The binder covers a patch on its target where greasy and acidic surfaces meet: an exposed tryptophan-proline loop lies beside a helix rich in glutamate, and a second helix near the end of the chain closes off the far side. The target is the MobA-like NTP transferase domain-containing protein from Streptosporangiales, possibly only one domain of it, and the binder is a 63-residue minibinder. Structures and effects on binding alike were computed by a structure prediction model judging the interface; nothing was measured.

Target sequence: MLTRVVAVLVTPGMAGAAPPGVDPAEFLTAMAEDTYEMIAGLELVRPVILSAGVPGLAEIAWPGTPVLPIGSPTGAFAALAALSEARADEAGPDEARADEARADEAGADEAGAETADEAVVVSGDAPDLPPLLIGKLFRELGRANLAVCPAEGGGAVAVAARLPVPGWAAPDLDEPDVVAAMRRRAPGPRMVATGPGWHRLRKPEDVTRLDPGLEGWDNTRALLM
Starting binder sequence: MNVVEVKKKIKKMNKEEIKEFLKTFPEDPYEFLIRLFARRPDLYFGRFDDPEKFIEELKEVKK

Folding the sequences together gives this model.
């Protein structure tokens, strides 16, 4: 069984989407919470929050969700790889049952099985992102090393990768033509796939992109009423 | 169970059902839910007469 991680990446610049009269820090947290709740509802996925200089995100995280500080948004996949290694070390503390299981099992397969095979990094400013689009990105990884959900206006809403991420990929959700940039670096054809696009909320007027008929962005909606 | 499933379930519950439901959680998820509800009482319990009072009652289900 493939092990999958989906992380929400939250950066301070995302607060710039707040409309007039709405506190930028509150709006950022609401968008991040809605995006996180979407990934937390996915089946067979480990949700993670990546904080690139945004305080207080532990408050939106259901218990057991890792909330990881990172120094730069481009370090997102490296942080997920490091989490998988730490997770393998933590598998050992169940000593009483683990000791009995180890006597029957010669390998360290349990530790290796908890290492993520695939990861998706989702931008925290897409509070209405449908979970179907994440599923489509995972489907593309059956044929490609990376898959991108392009953002309207440039960059990406999400990037998916088979782990370990190849050194040439250097995925960056804020790179204006991220697909073309990664494809130029790729050593062969068809290593970077694209899925359907979506929108990020980057400027106050972008809130008109939110569809009132969609469910799942209740926290952001509450601030716009 | 995740936070999305909890939110969907409590929308269909009356006050007593919500109290009994919260009793079923371990301490950490229970405390998380209390803090979550306290951030926006009207969002979660606006259908009840006094959402803030109800949250104070929920704080007592585990003592």
């Amino acid at each position: 069984m493939l092990t999958r991680v989906v992380a929400v990446l939250v950066t301070p610049g995302m607060a710039g989407a707040a409309p007039p009269g709405v506190d930028p820090a509150e709006f950022l947290t609401a968008m991040a919470e809605d995006t996180y709740e979407m990934i937390a509802g996915l089946e067979l996925v480990r949700p993670v929050i990546l904080s690139a200089g945004v305080p207080g995100l532990a408050e939106i995280a259901w218990p057991g969700t890792p909330v990881l500080p990172i120094g730069s948004p481009t370090g997102a996949f490296a942080a997920l790889a490091a989490l998988s290694e730490a997770r393998a070390d933590e598998a050992g503390p169940d000593e009483a049952r683990a000791d009995e299981a180890r006597a029957d099992e010669a390998g360290a397969d349990e530790a290796g099985a908890e290492t993520a095979d695939e990861a998706v990094v989702v931008s925290g400013d897409a509070p209405d992102l449908p979970p179907l689009l994440i599923g489509k990105l995972f489907r593309e990884l059956g044929r490609a090393n990376l898959a991108v959900c392009p953002a309207e206006g440039g960059g990406a809403v999400a990037v998916a990768a088979r782990l370990p991420v190849p050194g040439w990929a250097a995925p960056d959700l804020d790179e204006p033509d991220v697909v073309a940039a990664m494809r130029r670096r790729a050593p062969g054809p068809r290593m970077v796939a694209t899925g359907p696009g979506w929108h990020r909320l980057r400027k106050p007027e972008d809130v008109t992109r939110l569809d009132p008929g969609l469910e799942g962005w209740d926290n952001t909606r509450a601030l716009l009423m | 169970m995740n936070v999305v499933e909890v939110k969907k379930k409590i929308k269909k519950m009356n006050k007593e059902e919500i109290k009994e439901f919260l009793k079923t959680f371990p301490e950490d998820p229970y405390e998380f839910l209390i803090r979550l509800f306290a951030r926006r009482p009207d969002l979660y319990f606006g259908r009840f007469d006094d959402p803030e009072k109800f949250i104070e009652e929920l704080k007592e289900v585990k003592k």

On the target, the loop is Ala61, Trp62 and Pro63, with Glu59 and Ile60 just before it. The acidic helix presents Glu33, Tyr36, Glu37, Ala40 and Gly41, and the far helix presents Asp218, Asn219, Ala222 and Leu223. In the modelled starting complex, binder Val3, Phe25, Pro29, Phe32 and Leu33 pressed against target Trp62, while binder Lys7, Lys11 and Arg39 formed salt bridges with target Glu37, Asp218 and Glu33. Each step below altered one or two binder residues in the baseline, the best design so far.

Step 1 was the substitution Arg40 to His. Arg40 sits in the loop after the binder's helix 3, where it made only slight contact with target Ala30, Asn219, Ala222 and Leu223. The change was predicted to be severely damaging, and the baseline stayed as it was. The model could not place His40 reliably, so its contacts cannot be read, and the slight contacts of Arg40 do not explain so large a loss.

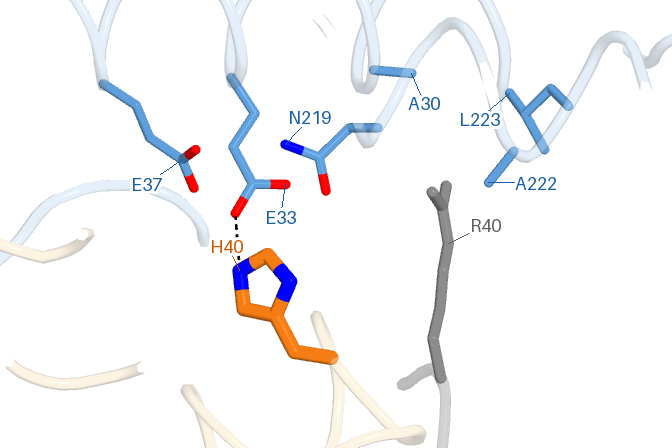
Arg40 to His on the binder, shown with target Glu33, Asn219, Ala222 and Leu223; the old side chain is gray, the new one orange and the target's residues blue. Throughout, dashed lines are the polar contacts of just the one model drawn; a bond that most other predictions lack is treated as absent in the text.

Step 2 tried Arg40 to Asn at the same loop position, with the same slight contacts at the outset. Again the prediction was strongly damaging, and the baseline kept Arg40. Asn40 had no trustworthy placement either. Asparagine is short and uncharged, so it probably could not replace arginine's reach or charge.

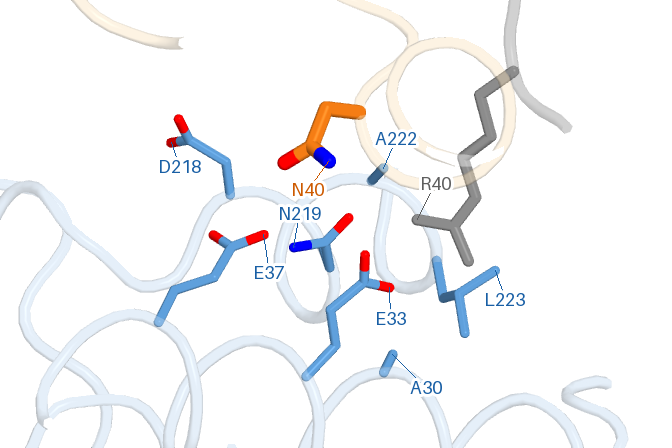
Arg40 to Asn on the binder, laid onto the earlier design's pose, with target Glu33, Asn219, Ala222 and Leu223.

Step 3 was Pro29 to Val. Pro29 lies near the start of helix 3 and rested against target Trp62 and Pro63. This substitution was predicted to be advantageous, and Val29 was carried into the baseline. Val29 kept both contacts, although binder Leu33 no longer pressed on Trp62. Valine is also nonpolar, which likely explains why the greasy contact survived; the contacts do not show where the gain came from.

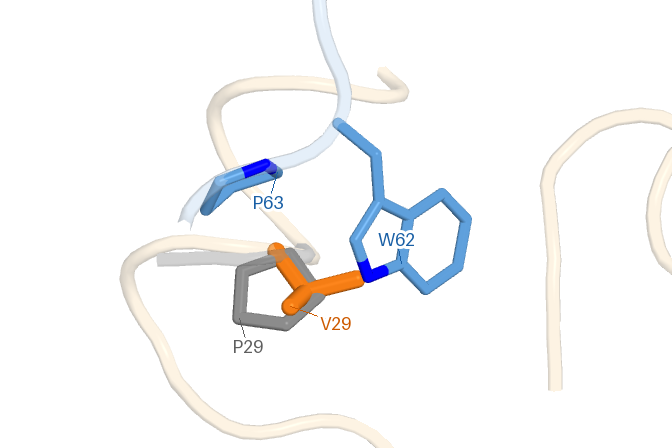
Pro29 to Val on the binder, with target Trp62 and Pro63.

Step 4 was Asp28 to Lys, at the start of helix 3, where Asp28 lay against target Pro63. It was predicted to be severely damaging and was dropped. Lys28 could not be positioned with confidence. The substitution reverses the charge, and nonpolar Pro63 offers a lysine no partner, which may be part of the cause.

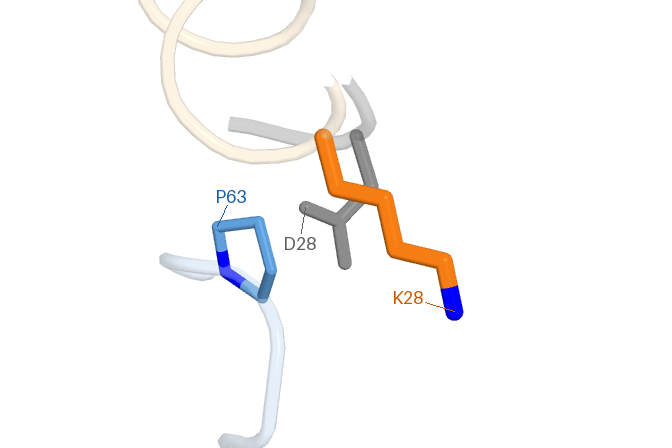
Asp28 to Lys on the binder, with target Pro63.

Step 5 was Phe32 to Leu. Phe32, in helix 3, touched target Ile60, Ala61, Trp62 and Pro63, more of the loop than any other binder residue. The model expected heavy damage, so Phe32 stayed. Leu32 had no dependable pose. Leucine is greasy but smaller and not aromatic, so it probably fills this site less well.

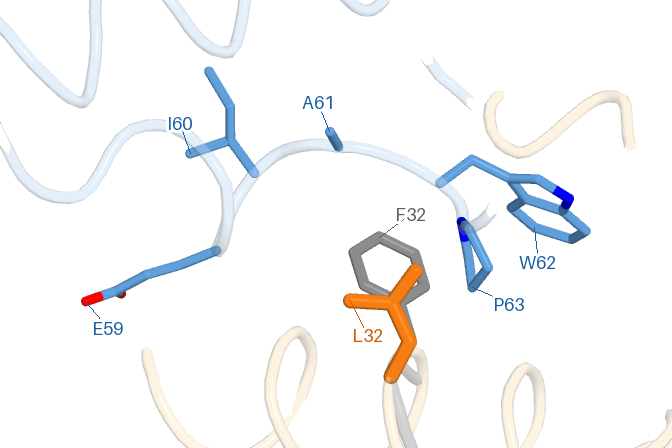
Phe32 to Leu on the binder, laid onto the earlier design's pose, with target Ile60, Ala61, Trp62 and Pro63.

Step 6 returned to Arg40 to His, now in the baseline carrying Val29. In this context Arg40 formed a salt bridge with target Glu33 and both hydrogen-bonded to and lay against target Asn219. This time the substitution was predicted to be advantageous, and His40 joined the baseline. His40 rested on Asn219 and Ala222, binder Leu43 gained contact with target Asp218, and binder Val4 lost its contact with target Glu37. The reversal from step 1 suggests that the effect depends on the surrounding design, but the contacts do not explain how.

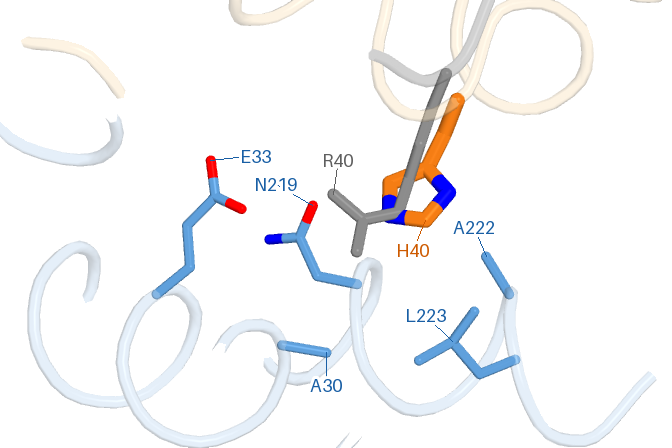
Arg40 to His on the binder in the design carrying Val29, with target Glu33, Asn219, Ala222 and Leu223.

Step 7 combined Lys7 to Val with Phe32 to His. Lys7, in helix 1, held a salt bridge with target Glu37; Phe32 covered target Ile60, Ala61, Trp62 and Pro63. The pair was predicted to be severely damaging, and neither change was kept. Neither new side chain was placed confidently. Valine cannot pair with a glutamate, and histidine is smaller and more polar than phenylalanine, but the blame cannot be divided between them.

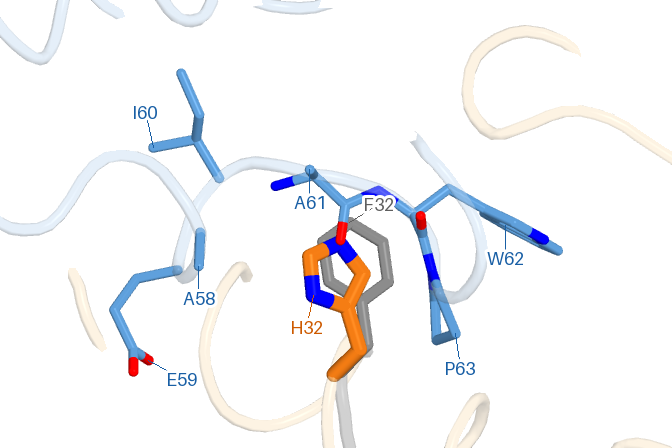
Phe32 to His on the binder, laid onto the earlier design's pose, with target Ile60, Ala61, Trp62 and Pro63.

Step 8 was Met1 to Tyr. Met1, at the very start of the chain, only grazed target Trp62. The prediction was strongly damaging, and Met1 remained. Tyr1 touched Trp62 just as lightly, so the contacts do not account for the size of the loss.

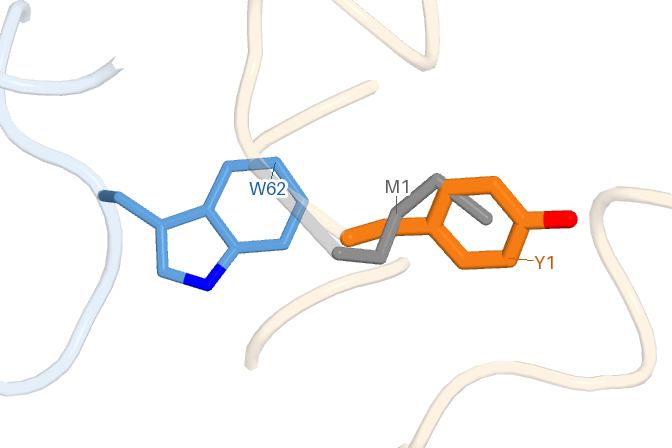
Met1 to Tyr on the binder, with target Trp62.

Step 9 paired Val4 to Lys with His40 to Val. Val4, in helix 1, lay against target Gly41, and His40 against target Asn219 and Ala222. Together they were expected to be severely damaging, and the baseline was unchanged. The model was unsure where either new side chain belonged. Lysine brings a charge to a spot where valine met only glycine, and valine gives up histidine's polarity beside Asn219; either could matter.

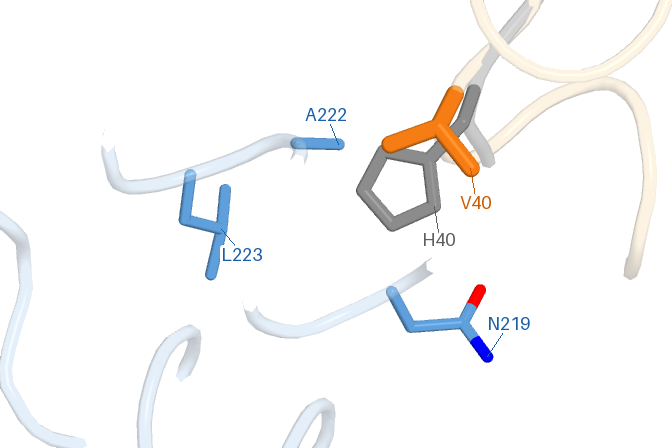
His40 to Val on the binder, with target Asn219, Ala222 and Leu223.

Step 10 joined Val3 to Leu with Leu36 to Phe. Val3, in helix 1, touched target Glu37 and Trp62, while Leu36, in helix 3, just brushed target Glu33 and Glu37. The combination was predicted to be very damaging and was set aside. Leu3 kept both of Val3's contacts, and Phe36 settled against Glu33. A greasy ring gains little from an acidic neighbor, which may have hurt, though the two changes were never separated.

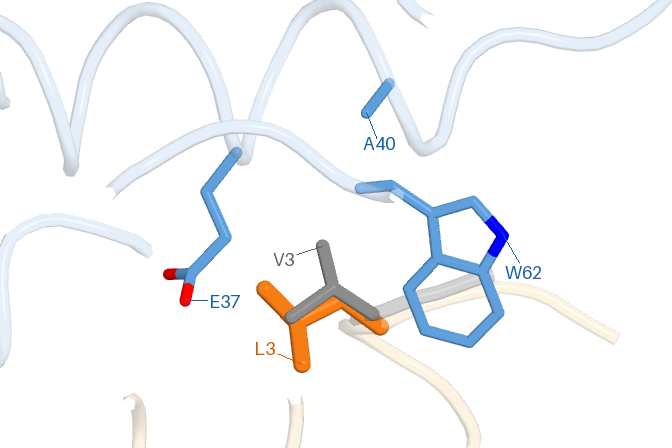
Val3 to Leu on the binder, with target Glu37, Ala40 and Trp62.

Step 11 was Phe32 to Met, at the helix 3 position covering target Ile60, Ala61, Trp62 and Pro63. Once more the prediction was strongly damaging, and Phe32 was retained. Met32 lacked a reliable position. Methionine is long and nonpolar but has no ring, which fits the idea that this site favors an aromatic side chain of phenylalanine's size.

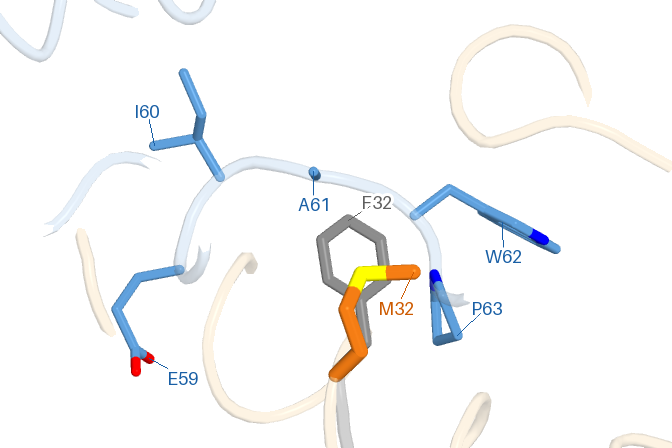
Phe32 to Met on the binder, laid onto the earlier design's pose, with target Ile60, Ala61, Trp62 and Pro63.

Step 12 repeated Asp28 to Lys, now with Val29 and His40 in the baseline. Asp28 still rested against target Pro63. The substitution was predicted to be damaging, though less severely than in step 4, and it was not adopted. Lys28 was placed this time and kept the contact with Pro63. Loss of that contact therefore cannot be the reason; the reversed charge remains a possible one.

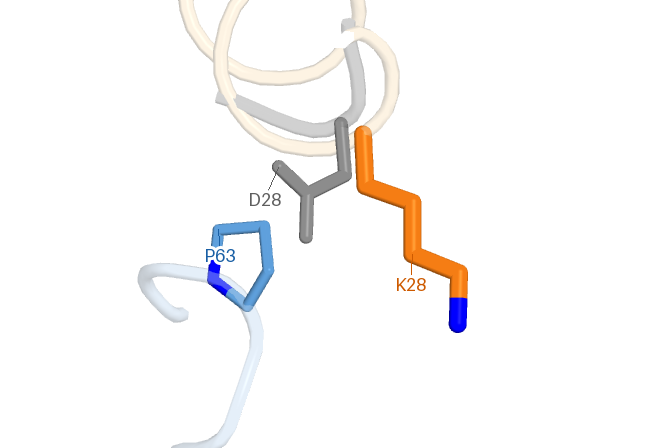
Asp28 to Lys on the binder in the design carrying Val29 and His40, with target Pro63.

Step 13 combined Arg35 to Lys with Tyr44 to Phe. Arg35, in helix 3, made a salt bridge with target Glu59, and Tyr44, in helix 4, lightly touched target Glu37 and Asn219. The pair was predicted to be severely damaging, and both original residues stayed. Neither Lys35 nor Phe44 held a steady contact with the target. Binder Asn2 gained contact with target Ala40, while His40 lost Ala222. Lysine keeps the positive charge, so charge alone evidently did not preserve the bridge.

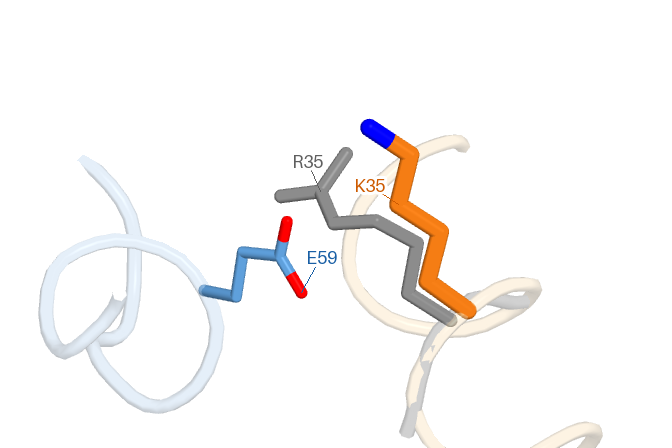
Arg35 to Lys on the binder, with target Glu59.

Step 14 was Arg39 to Leu. Arg39, near the end of helix 3, formed a salt bridge with target Glu33. The change was predicted to be highly damaging, and Arg39 was kept. Leu39 had no confident placement. Leucine has no charge to offer a glutamate, which is the likeliest reason.

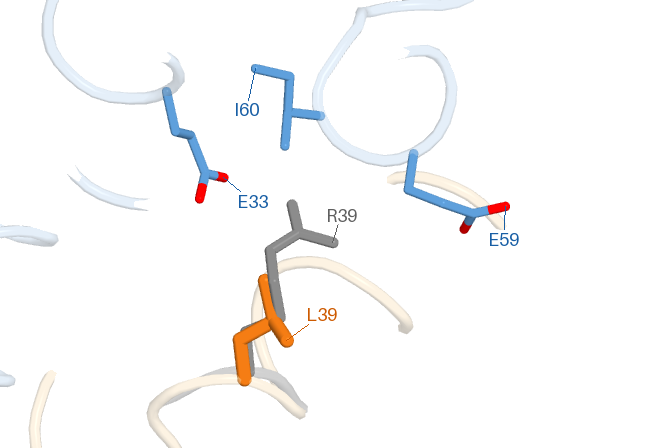
Arg39 to Leu on the binder, laid onto the earlier design's pose, with target Glu33, Glu59 and Ile60.

Step 15 paired Asn2 to His with Leu43 to Asn. Asn2, in the opening loop, slightly touched target Ala40, Gly41 and Trp62; Leu43, in helix 4, lay against target Asp218. The pair was predicted to be severely damaging and was discarded. His2 nevertheless rested on Ala40 and Trp62, and Asn43 hydrogen-bonded to the backbone of Asp218. New contacts evidently did not ensure a better prediction, and nothing here shows which change did the harm.

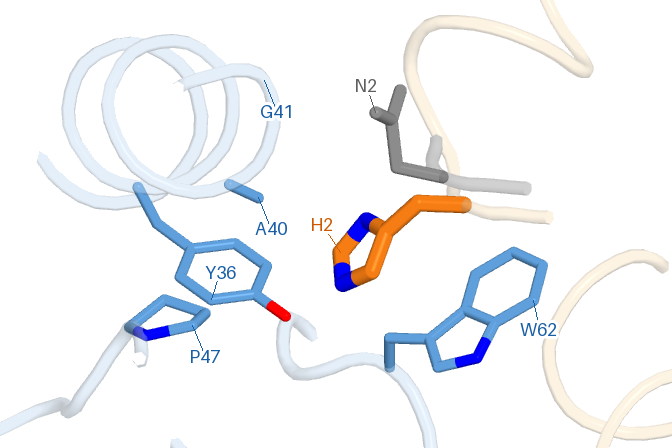
Asn2 to His on the binder, with target Ala40, Gly41 and Trp62.

Step 16 was Val6 to Ile. Val6, in helix 1, pressed on target Trp62. This small enlargement was predicted to be strongly damaging, so Val6 stayed. Ile6 still met Trp62. Elsewhere, binder Lys11 paired with target Asp218, Leu33 reached Trp62 and His40 hydrogen-bonded to target Glu33, while Val29 lost Pro63 and His40 lost Ala222. The extra bulk may have fitted poorly, but the contacts do not settle it.

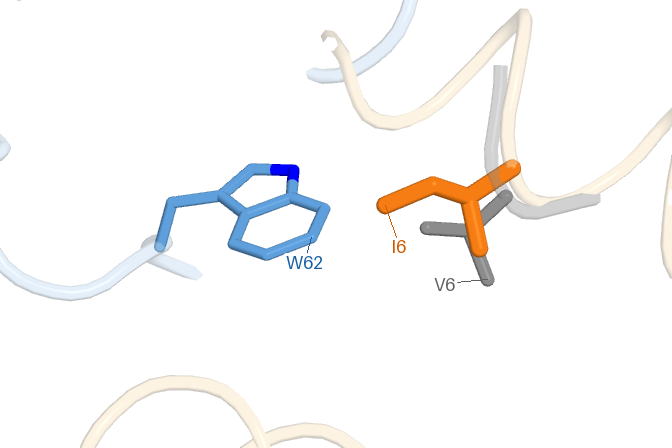
Val6 to Ile on the binder, with target Trp62.

Step 17 combined Lys7 to Asn with Leu36 to Lys. Lys7 held a salt bridge with target Glu37, while Leu36 only skimmed target Glu33 and Glu37. Together they were predicted to be advantageous, and both entered the baseline. Asn7 hydrogen-bonded to Glu37, and Lys36 formed salt bridges with both glutamates; binder Arg35 lost its bridge with target Glu59. Placing a positive charge near two acidic residues is a plausible source of the gain, but the pair was not tested apart.

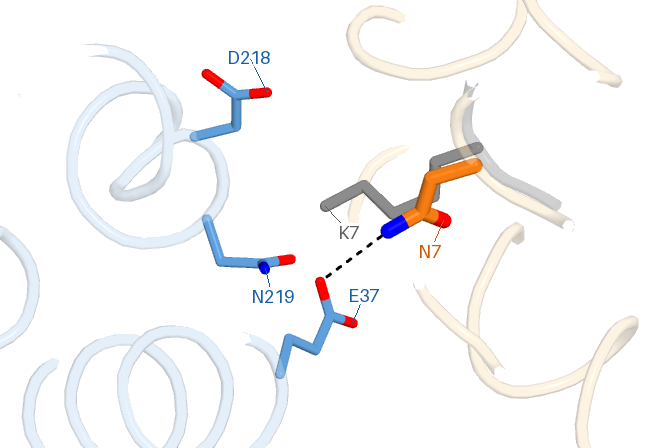
Lys7 to Asn on the binder, with target Glu37, Asp218 and Asn219.

Step 18 paired Asn7 to Tyr with Leu43 to Tyr. Asn7 hydrogen-bonded to target Glu37, and Leu43 lay against target Asp218 and Asn219. The prediction was severely damaging, and the baseline held. Tyr7 moved to Asp218, while Tyr43 hydrogen-bonded to Asp218 and also touched target Ala222 and Met225. Binder Lys8 and Lys36 gained polar contacts with target Glu215 and Asn219, but Val4, Arg39 and His40 each lost one of theirs. Two bulky rings may have disturbed the neighboring fit.

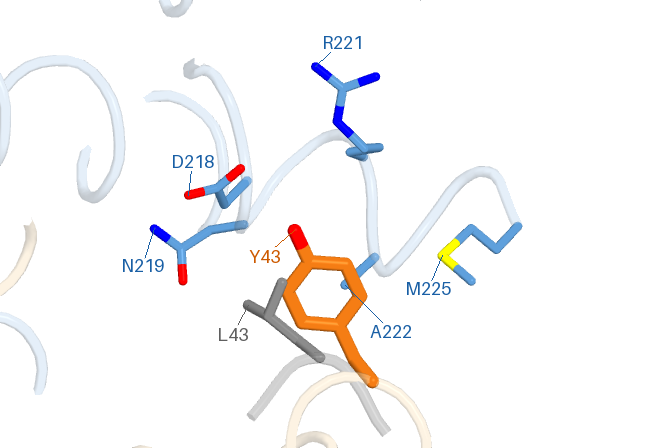
Leu43 to Tyr on the binder, with target Asp218, Asn219, Ala222 and Met225.

The best design was therefore the one reached in step 17, carrying Asn7, Val29, Lys36 and His40. It is predicted to be far better than the starting design.

Final binder sequence: MNVVEVNKKIKKMNKEEIKEFLKTFPEDVYEFLIRKFARHPDLYFGRFDDPEKFIEELKEVKK

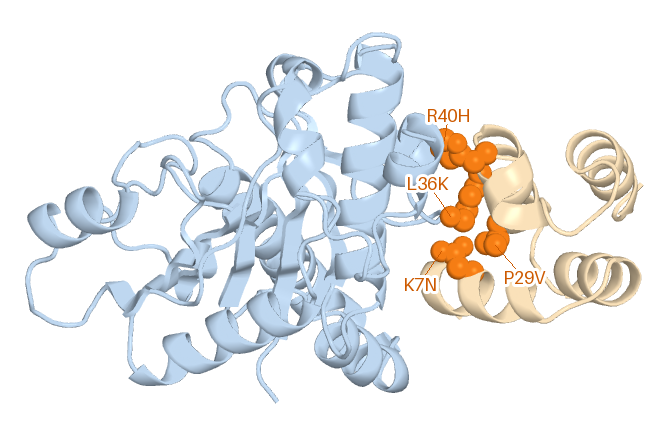
The whole final complex, with the target in pale blue, the binder in pale orange and the side chains that differ from the start as orange spheres.

What the predictions favor for this target is a greasy face for the loop and positive charge for the acidic helix. Binder position 32 carries much of the contact with target Ile60, Ala61, Trp62 and Pro63 and favors phenylalanine: leucine and methionine each fared badly alone, and histidine did so alongside another change. Valine suits position 29, and at position 6 it was preferred to isoleucine. Position 28 is better left as aspartate than changed to lysine.

Against target Glu33 and Glu37, arginine at position 39 is favored over leucine, and lysine at 36 looks promising, though it was tested only together with Asn7. Arg35 is less clear: its pair of changes was damaging, yet the best design lacks its bridge with target Glu59. Near the far helix, histidine at position 40 helped only once Val29 was present, and leucine at 43 remains the safer choice, though asparagine and tyrosine were tried there only in pairs. The things to avoid are replacing the aromatic ring at 32, removing the charge at 39, and assuming that an added contact means a better predicted binder.